Client: The target is a DUF192 domain-containing protein: MFTRFCLSFLLFLVVVCKQAESFPSQTNTPEILFGSVADRVLKLEIANSPSTRATGLMYRTKLGEDEGMLFVFPRPDYLNFWMKNTLIPLSIGYFSEDMRLLESFDMKPNQTDEVYNASRPAMYALEVNQGWFAKHKIGKDAVLTLERKVSAKD

The starting nanobody, numbered sequentially: EVQLVESGGGLVQPGGSLRLSCAASGFTFSSSWMSWVRQAPGKGLEWIGRISASGRTRYNPSLESLVTISRDNSKNTLYLQMNSLRAEDTATYYCARDNYDPDKRYFIRSEVVWGQGTTVTVSS

A model of the two together, with the target as the first chain:
């Protein structure tokens, strides 16, 4: 009954002490999936936890032409993004809970003086290379489609 | 504990001026974005404007000519200067921390920290 060792002897006993802590997975392996806005395919890195959303694309030096980061929130809210330590010129698209584009902004890199405010509650934010929405003529109500469902981990 | 304490409210005549203060404690004020918001009696919240950590301001367009937001990082104090006050400017005025973290890419409105408010009454 080796799994029944009590913690009282060398802290390896778990059965009586209910202190069996799993070894937490501390990997920061990015979750990657394919999606599209309207009919334009994107390879997406998913930021769906407080830590991955907080970092975003900070410190990155490049982003592929049809690559992006999708920020996933636990519920709709007024989102406010800035470009702290974010070196790549980006555009951001705010998407409703129904995954429809509400608005987009071109964001000035590497500064904290501008905040890019969602004017309506959004549940998703998509960051792509600056000008991507305009290049593909993607406007309000464009549908974000993902190859699988993703949810916020918080 | 994060605390925001507004002061400087009171009775003022129409056409008058008033400067509100917000004393901040329990966080790094100099790296935080701050806002002013007001609520007239029986009305919803109205955003007045915000000031970045570096002192850059943005205002509600309907109020832009009437207000000035400033900060003194050495005193951990946010200011709202109001001029040419009118009866419709009667409200409770709140300062707010926009929950900026230097290691974050965003904040959400529901995570904003609010002060207790100070009441301004504009009356002849």
């Amino acid at each position: 009954m080796f799994t029944r060792f009590c913690l009282s002897f060398l802290l390896f006993l778990v059965v009586v002490c209910k202190q069996a802590e799993s070894f937490p997975s501390q990997t920061n392996t990015p979750e990657i999936l394919f999606g599209s806005v309207a009919d334009r395919v994107l390879k997406l890195e998913i930021a769906n936890s407080p830590s991955t959303r907080a970092t975003g694309l900070m410190y990155r030096t490049k982003l592929g032409e049809d690559e992006g980061m999708l920020f996933v929130f636990p519920r709709p809210d007024y989102l406010n993004f800035w470009m702290k330590n974010t070196l790549i010129p980006l555009s951001i698209g705010y998407f409703s809970e129904d995954m429809r584009l509400l608005e987009s902004f071109d964001m000035k890199p590497n500064q904290t003086d501008e905040v890019y405010n969602a004017s309506r509650p959004a549940m998703y934010a998509l960051e792509v290379n600056q000008g991507w929405f305009a290049k593909h003529k993607i406007g309000k109500d464009a549908v974000l489609t993902l190859e699988r469902k993703v949810s916020a981990k918080d | 504990e994060v605390q925001l304490v507004e002061s400087g409210g009171g009775l003022v005549q129409p056409g008058g001026s008033l400067r509100l203060s917000c004393a901040a404690s329990g966080f790094t004020f100099s790296s935080s974005w701050m806002s002013w918001v007001r609520q007239a009696p029986g009305k919803g919240l109205e955003w007045i404007g915000r000031i970045s950590a570096s002192g850059r301001t943005r205002y509600n367009p309907s109020l832009e000519s009437l207000v000035t937001i400033s900060r003194d990082n050495s005193k951990n104090t946010l200011y709202l200067q109001m001029n040419s006050l009118r009866a419709e400017d009667t409200a409770t005025y709140y300062c707010a921390r926009d929950n900026y973290d230097p290691d974050k890419r965003y904040f959400i409105r529901s995570e904003v920290v609010w002060g207790q408010g100070t009441t301004v009454t504009v009356s002849s």

Consultant: All structures and binding effects here are computed, and would need experiments to confirm.

Client: Binder Y100 rests on target W82, and I108 on target F73 and D77. Hypothetically, would Y100V+I108L make binding worse or better?

Consultant: Better, by prediction, so this becomes the baseline. Both CDR3 positions keep their partners. The new shapes may fit more comfortably, but neither mutation can be credited alone.

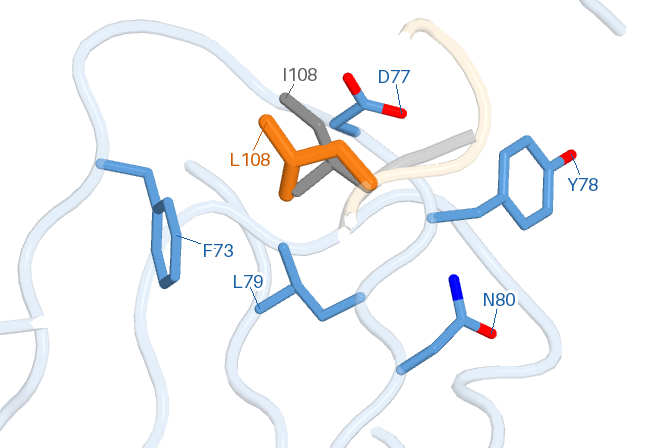
I108L near target F73 and D77, with the old side chain gray, the new one orange and target residues blue. Here and below, any dashes link polar atoms that lie close in one sampled model; some don't hold up in repeat predictions, and the text doesn't count them.

Client: In CDR2, R56 lies against target D113. What's R56K likely to do to binding?

Consultant: Likely nothing, so the baseline stays. Lysine keeps that contact and the positive charge, which may suffice, though binder S110 loses a backbone hydrogen bond to target D77.

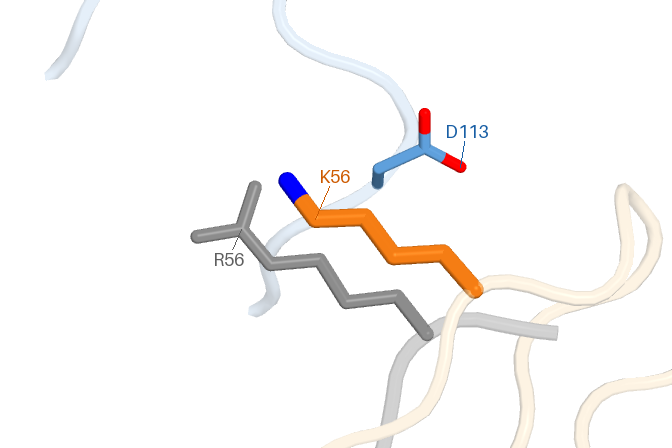
R56K beside target D113.

Client: Neighboring S54 hydrogen-bonds to target D113. Imagine the baseline with only S54A. How would affinity compare?

Consultant: Predicted affinity is comparable, and S54 stays. Alanine gives up the bond, suggesting it contributes little.

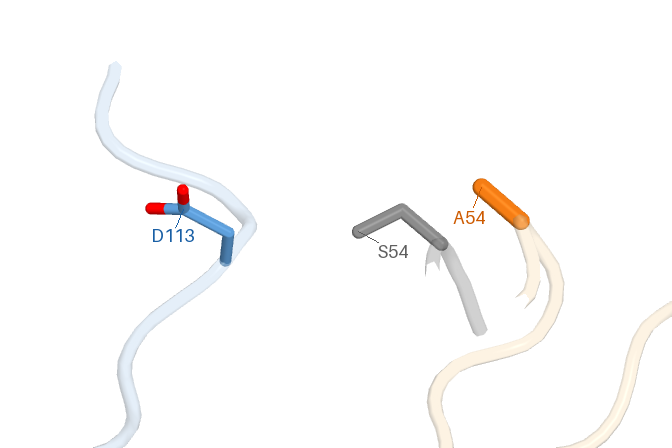
S54A beside target D113.

Client: Binder V100 touches target W82. R105 contacts target A54, M58, F81, W82 and T86, and salt-bridges E127. What's the likely effect of V100M+R105F?

Consultant: Likely a large loss in binding, so both are dropped. No reliable bound arrangement emerges. Losing arginine's polar bonds is a plausible cause, though methionine may contribute.

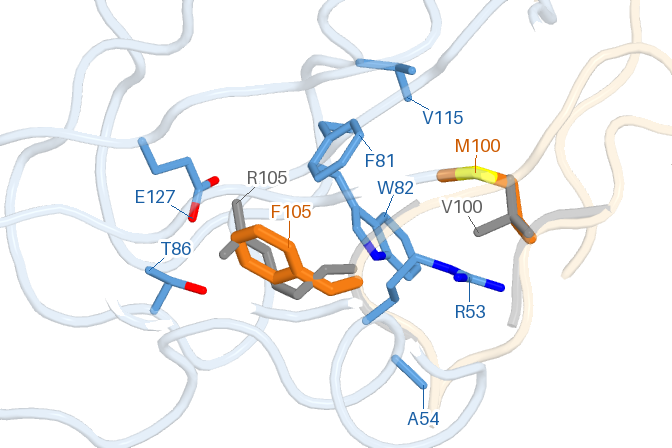
V100M+R105F among target A54, W82, T86 and E127.

Client: Would R105W alone, replacing that same arginine, make binding worse or better?

Consultant: Far worse in the model, and it is discarded. The binder again has no dependable placement. This isolates position 105: the site apparently suits a slender, positive side chain reaching target E127 rather than a bulky ring.

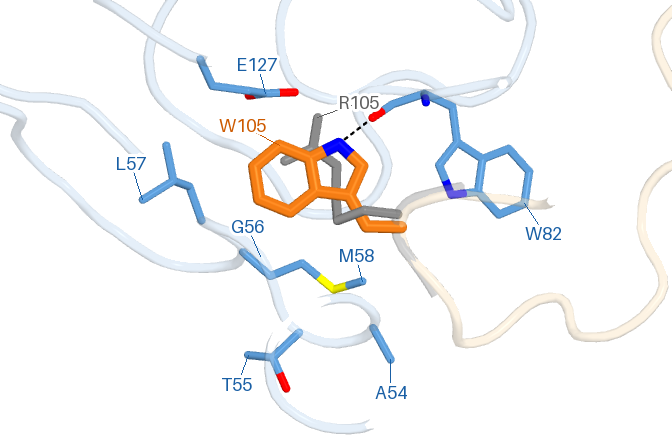
R105W near target M58, W82 and E127.

Client: In CDR3, D103 grazes target A54 and M58, while R109 lies on target Y78 and pairs with its backbone. What's D103R+R109L likely to do?

Consultant: Likely enhance binding, and both carry forward. Their contacts persist, and binder framework residues join in: L45 bonds to target Y78, and W47 meets target Y78 and N117. Leucine may let the framework settle around that tyrosine, though this step doesn't separate the mutations.

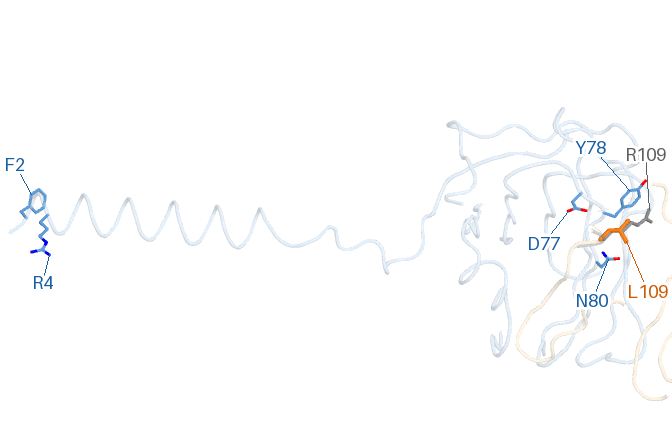
R109L near target D77, Y78 and N80.

Client: Binder P102 skims target M58, W82, K84 and N85, and S110 hydrogen-bonds to target D77. How would a version with P102L+S110K compare?

Consultant: Lower predicted affinity than the baseline, which stands. L102 leans on target W82, while K110 loses the bonds to target D77 and approaches target R75. Lost bonds and charge repulsion may outweigh the added packing.

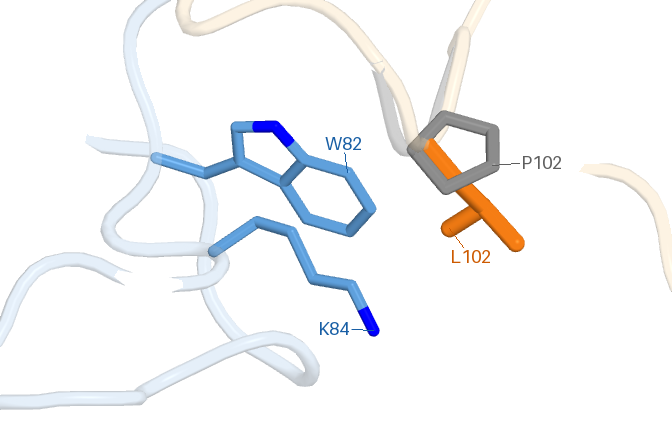
P102L beside target W82 and K84.

Client: In CDR1, W33 covers target D113, E114 and V115. What's the likely effect of W33H?

Consultant: Likely a gain in binding, giving a new baseline. Histidine touches target D113 and hydrogen-bonds to the T112 backbone. Binder W47 and R58 add bonds to target Y78 and N117, respectively. A smaller, polar ring may suit this acidic loop better.

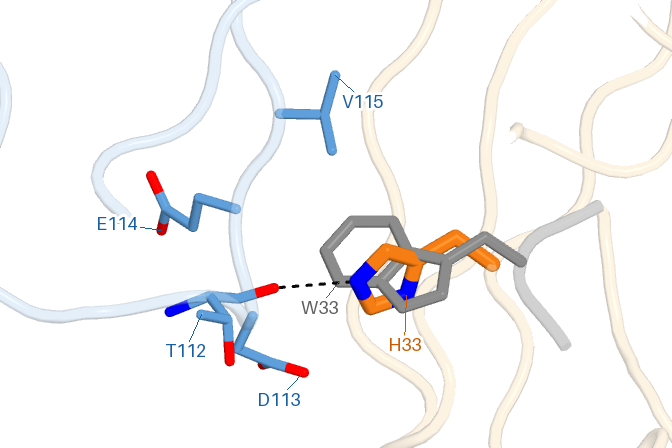
W33H against target T112, D113, E114 and V115.

Client: Next to R105 and its network, binder Y106 bonds to target R53 and nestles against A54, F73 and F81. Would R105P+Y106T make binding worse or better?

Consultant: Far worse, as modelled, with no trustworthy placement, so neither is kept. Proline removes the charge and a backbone hydrogen-bond donor, and threonine removes the aromatic ring. Either could be responsible.

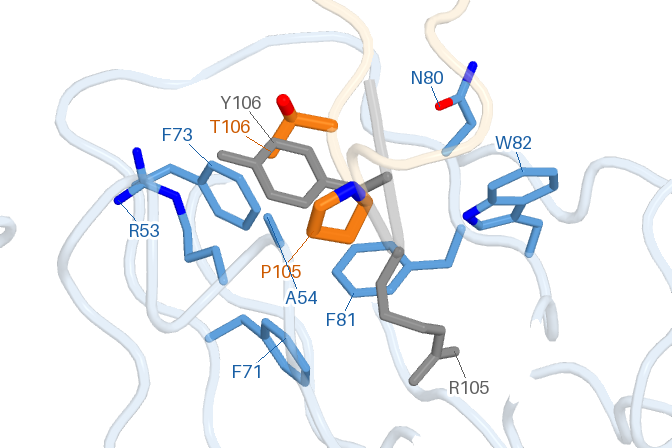
R105P+Y106T among target R53, F73, F81 and W82.

Client: Binder S52 bonds to target D113. F107 pairs with target N80's backbone and rests on N80 and V115. What's S52P+F107L likely to do?

Consultant: Likely diminish binding sharply, so the baseline holds. L107 keeps the backbone bonds but loses the packing, P52 has no lasting contact, and binder H33 and R50 lose hydrogen bonds. Leucine may cover too little surface, or proline may distort CDR2.

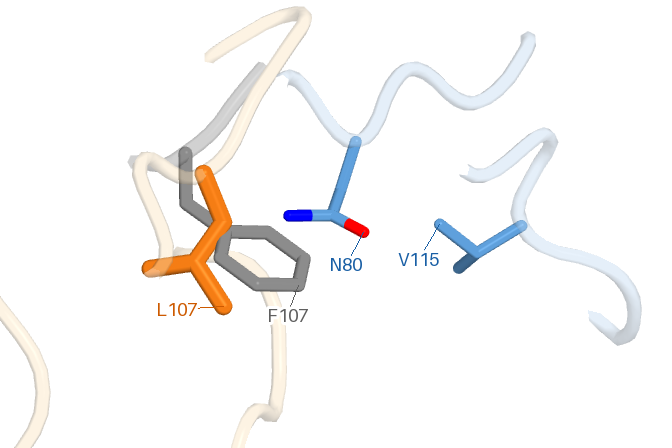
F107L beside target N80 and V115.

Client: In CDR2, R50 bonds to target N80 and N117 and touches V115. Binder V112, in CDR3, has no stable contact. Imagine R50F+V112S. How would affinity compare?

Consultant: Higher predicted affinity, and this becomes the baseline. F50 lies on target V115 and N117, while binder W47 gains target S119 and P102 gains target K84. Several hydrogen bonds disappear, including H33's, so improved packing may compensate. The share from V112S is unknown.

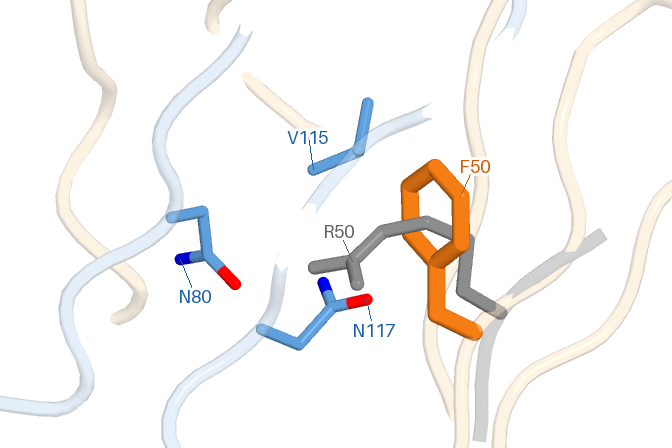
R50F near target N80, V115 and N117.

Client: Binder H33 now only brushes target T112 and V115, and S54 still bonds to target D113. What's the likely effect of H33T+S54R?

Consultant: Likely a large loss in binding, so neither stays. R54 salt-bridges target D113, while T33 makes no consistent contact. Histidine may matter more than its contacts suggest, or arginine may fit poorly.

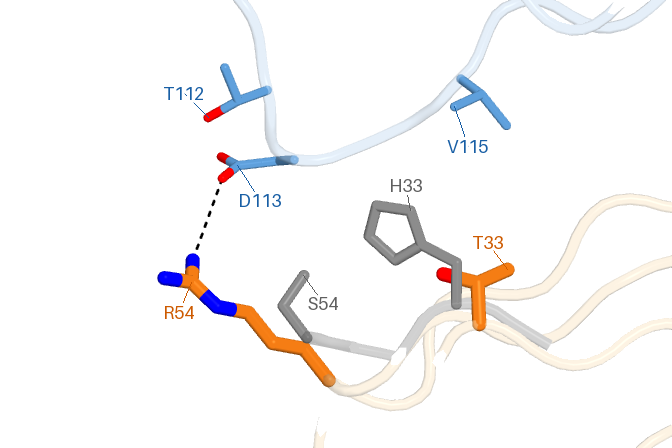
H33T+S54R near target T112, D113 and V115.

Client: Binder F50 sits on target V115 and N117, and R103 grazes target A54 and M58. Would reverting them with F50R+R103D be worse or better?

Consultant: Worse for predicted binding, so the baseline stands. R50 hydrogen-bonds to target V115 and N117, but binder P102 loses target K84. This suggests that F50, R103 or both are useful.

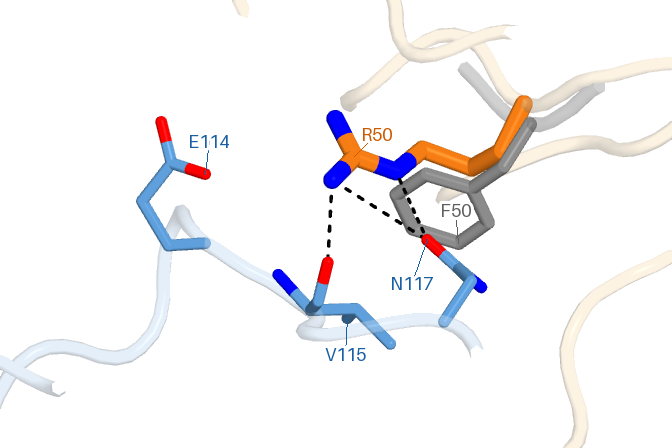
F50R near target E114, V115 and N117.

Client: Binder L109 lies along target Y78, and H33 has its light contacts with target T112 and V115. What's H33Q+L109I likely to do?

Consultant: Likely diminish binding greatly, and both are dropped. I109 keeps the same contacts and Q33 skims target V115, but binder P102 and F107 lose packing on target K84 and V115, respectively. Isoleucine's branching might shift CDR3, though losing histidine could matter as much.

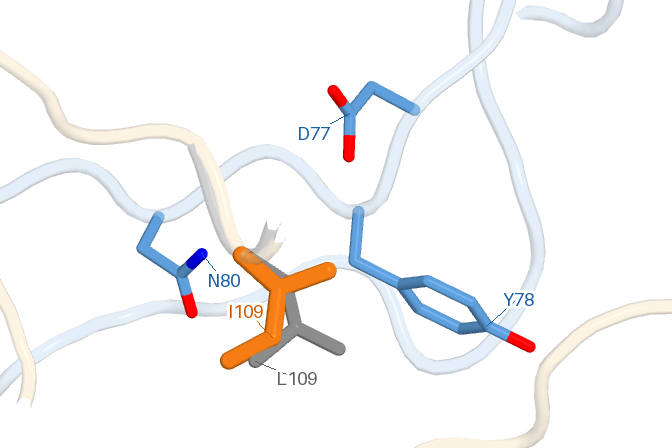
L109I near target D77, Y78 and N80.

Client: In CDR3, K104 touches target A54 and makes a backbone bond to W82. With only K104S, how would affinity compare?

Consultant: Roughly unchanged by prediction, so K104 remains. Serine preserves both contacts, which apparently need neither lysine's length nor its charge.

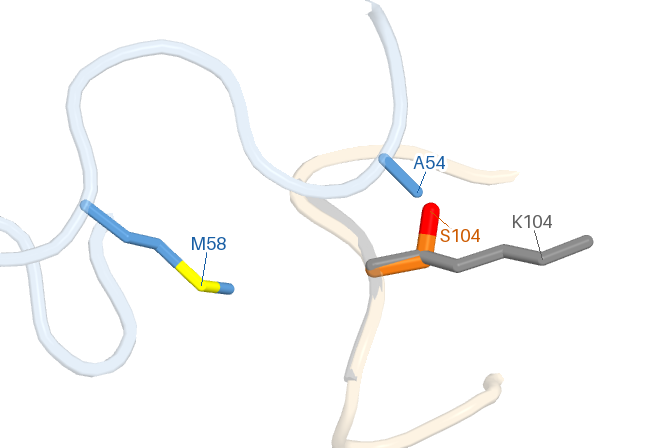
K104S beside target A54 and M58.

Client: Binder F50 covers target V115 and N117, and R105 reaches target E127. What's the likely effect of F50L+R105S?

Consultant: Likely a loss in binding, so neither is adopted. L50 keeps both partners. S105 bonds to the backbone of target R53, A54 and W82, but loses arginine's packing and salt bridge. Serine may preserve a backbone fit that aromatic rings and proline disrupt, although F50L complicates the comparison.

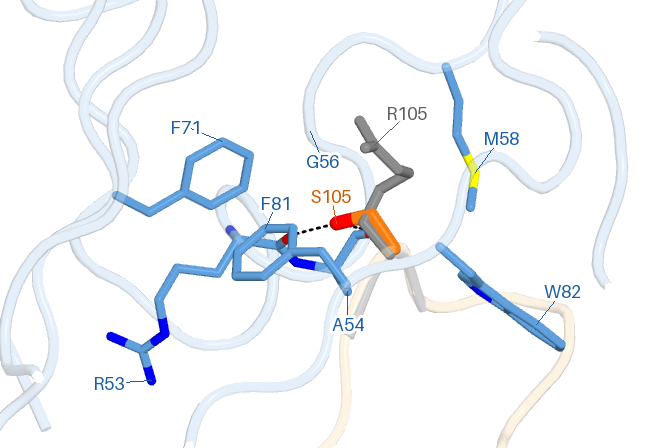
R105S among target R53, A54, F81 and W82.

Client: Binder S52 now hardly reaches target D113, and L108 rests on target F73 and D77. Would S52R+L108Y make binding worse or better?

Consultant: Far worse, by prediction, and both are discarded. R52 bonds to target D113 and salt-bridges E114, while Y108 adds target L79. These contacts don't explain the loss.

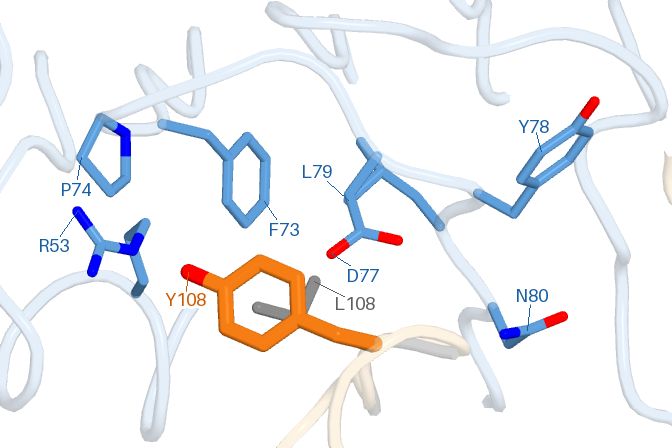
L108Y near target F73, D77 and L79.

Client: Which design comes out best?

Consultant: The one carrying W33H+R50F+Y100V+D103R+I108L+R109L+V112S, predicted to bind far better than the start: EVQLVESGGGLVQPGGSLRLSCAASGFTFSSSHMSWVRQAPGKGLEWIGFISASGRTRYNPSLESLVTISRDNSKNTLYLQMNSLRAEDTATYYCARDNVDPRKRYFLLSESVWGQGTTVTVSS

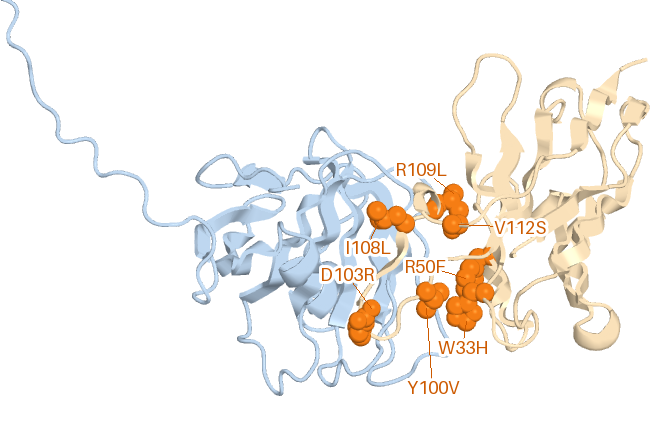
The final complex, with the target pale blue, the binder pale orange and the mutated side chains as orange spheres.

Client: What does this target want from a binder?

Consultant: The predictions favor a CDR3 that pairs its backbone with target A54, Y78, N80 and W82, anchored by binder R105 reaching target E127. Around that arginine, they favor aromatics at binder 106 and 107, leucines at 108 and 109, and a small hydrogen-bonding residue at 110 for target D77. Elsewhere they favor histidine at binder 33, with F50 and framework W47 packing around target N117. Apart from R105 and H33, these preferences rest on paired mutations or contacts alone.

Binder 54, 56 and 104 each tolerate a substitution. The predictions argue against replacing R105, placing positive charge near target R75, or assuming that an extra salt bridge means tighter binding.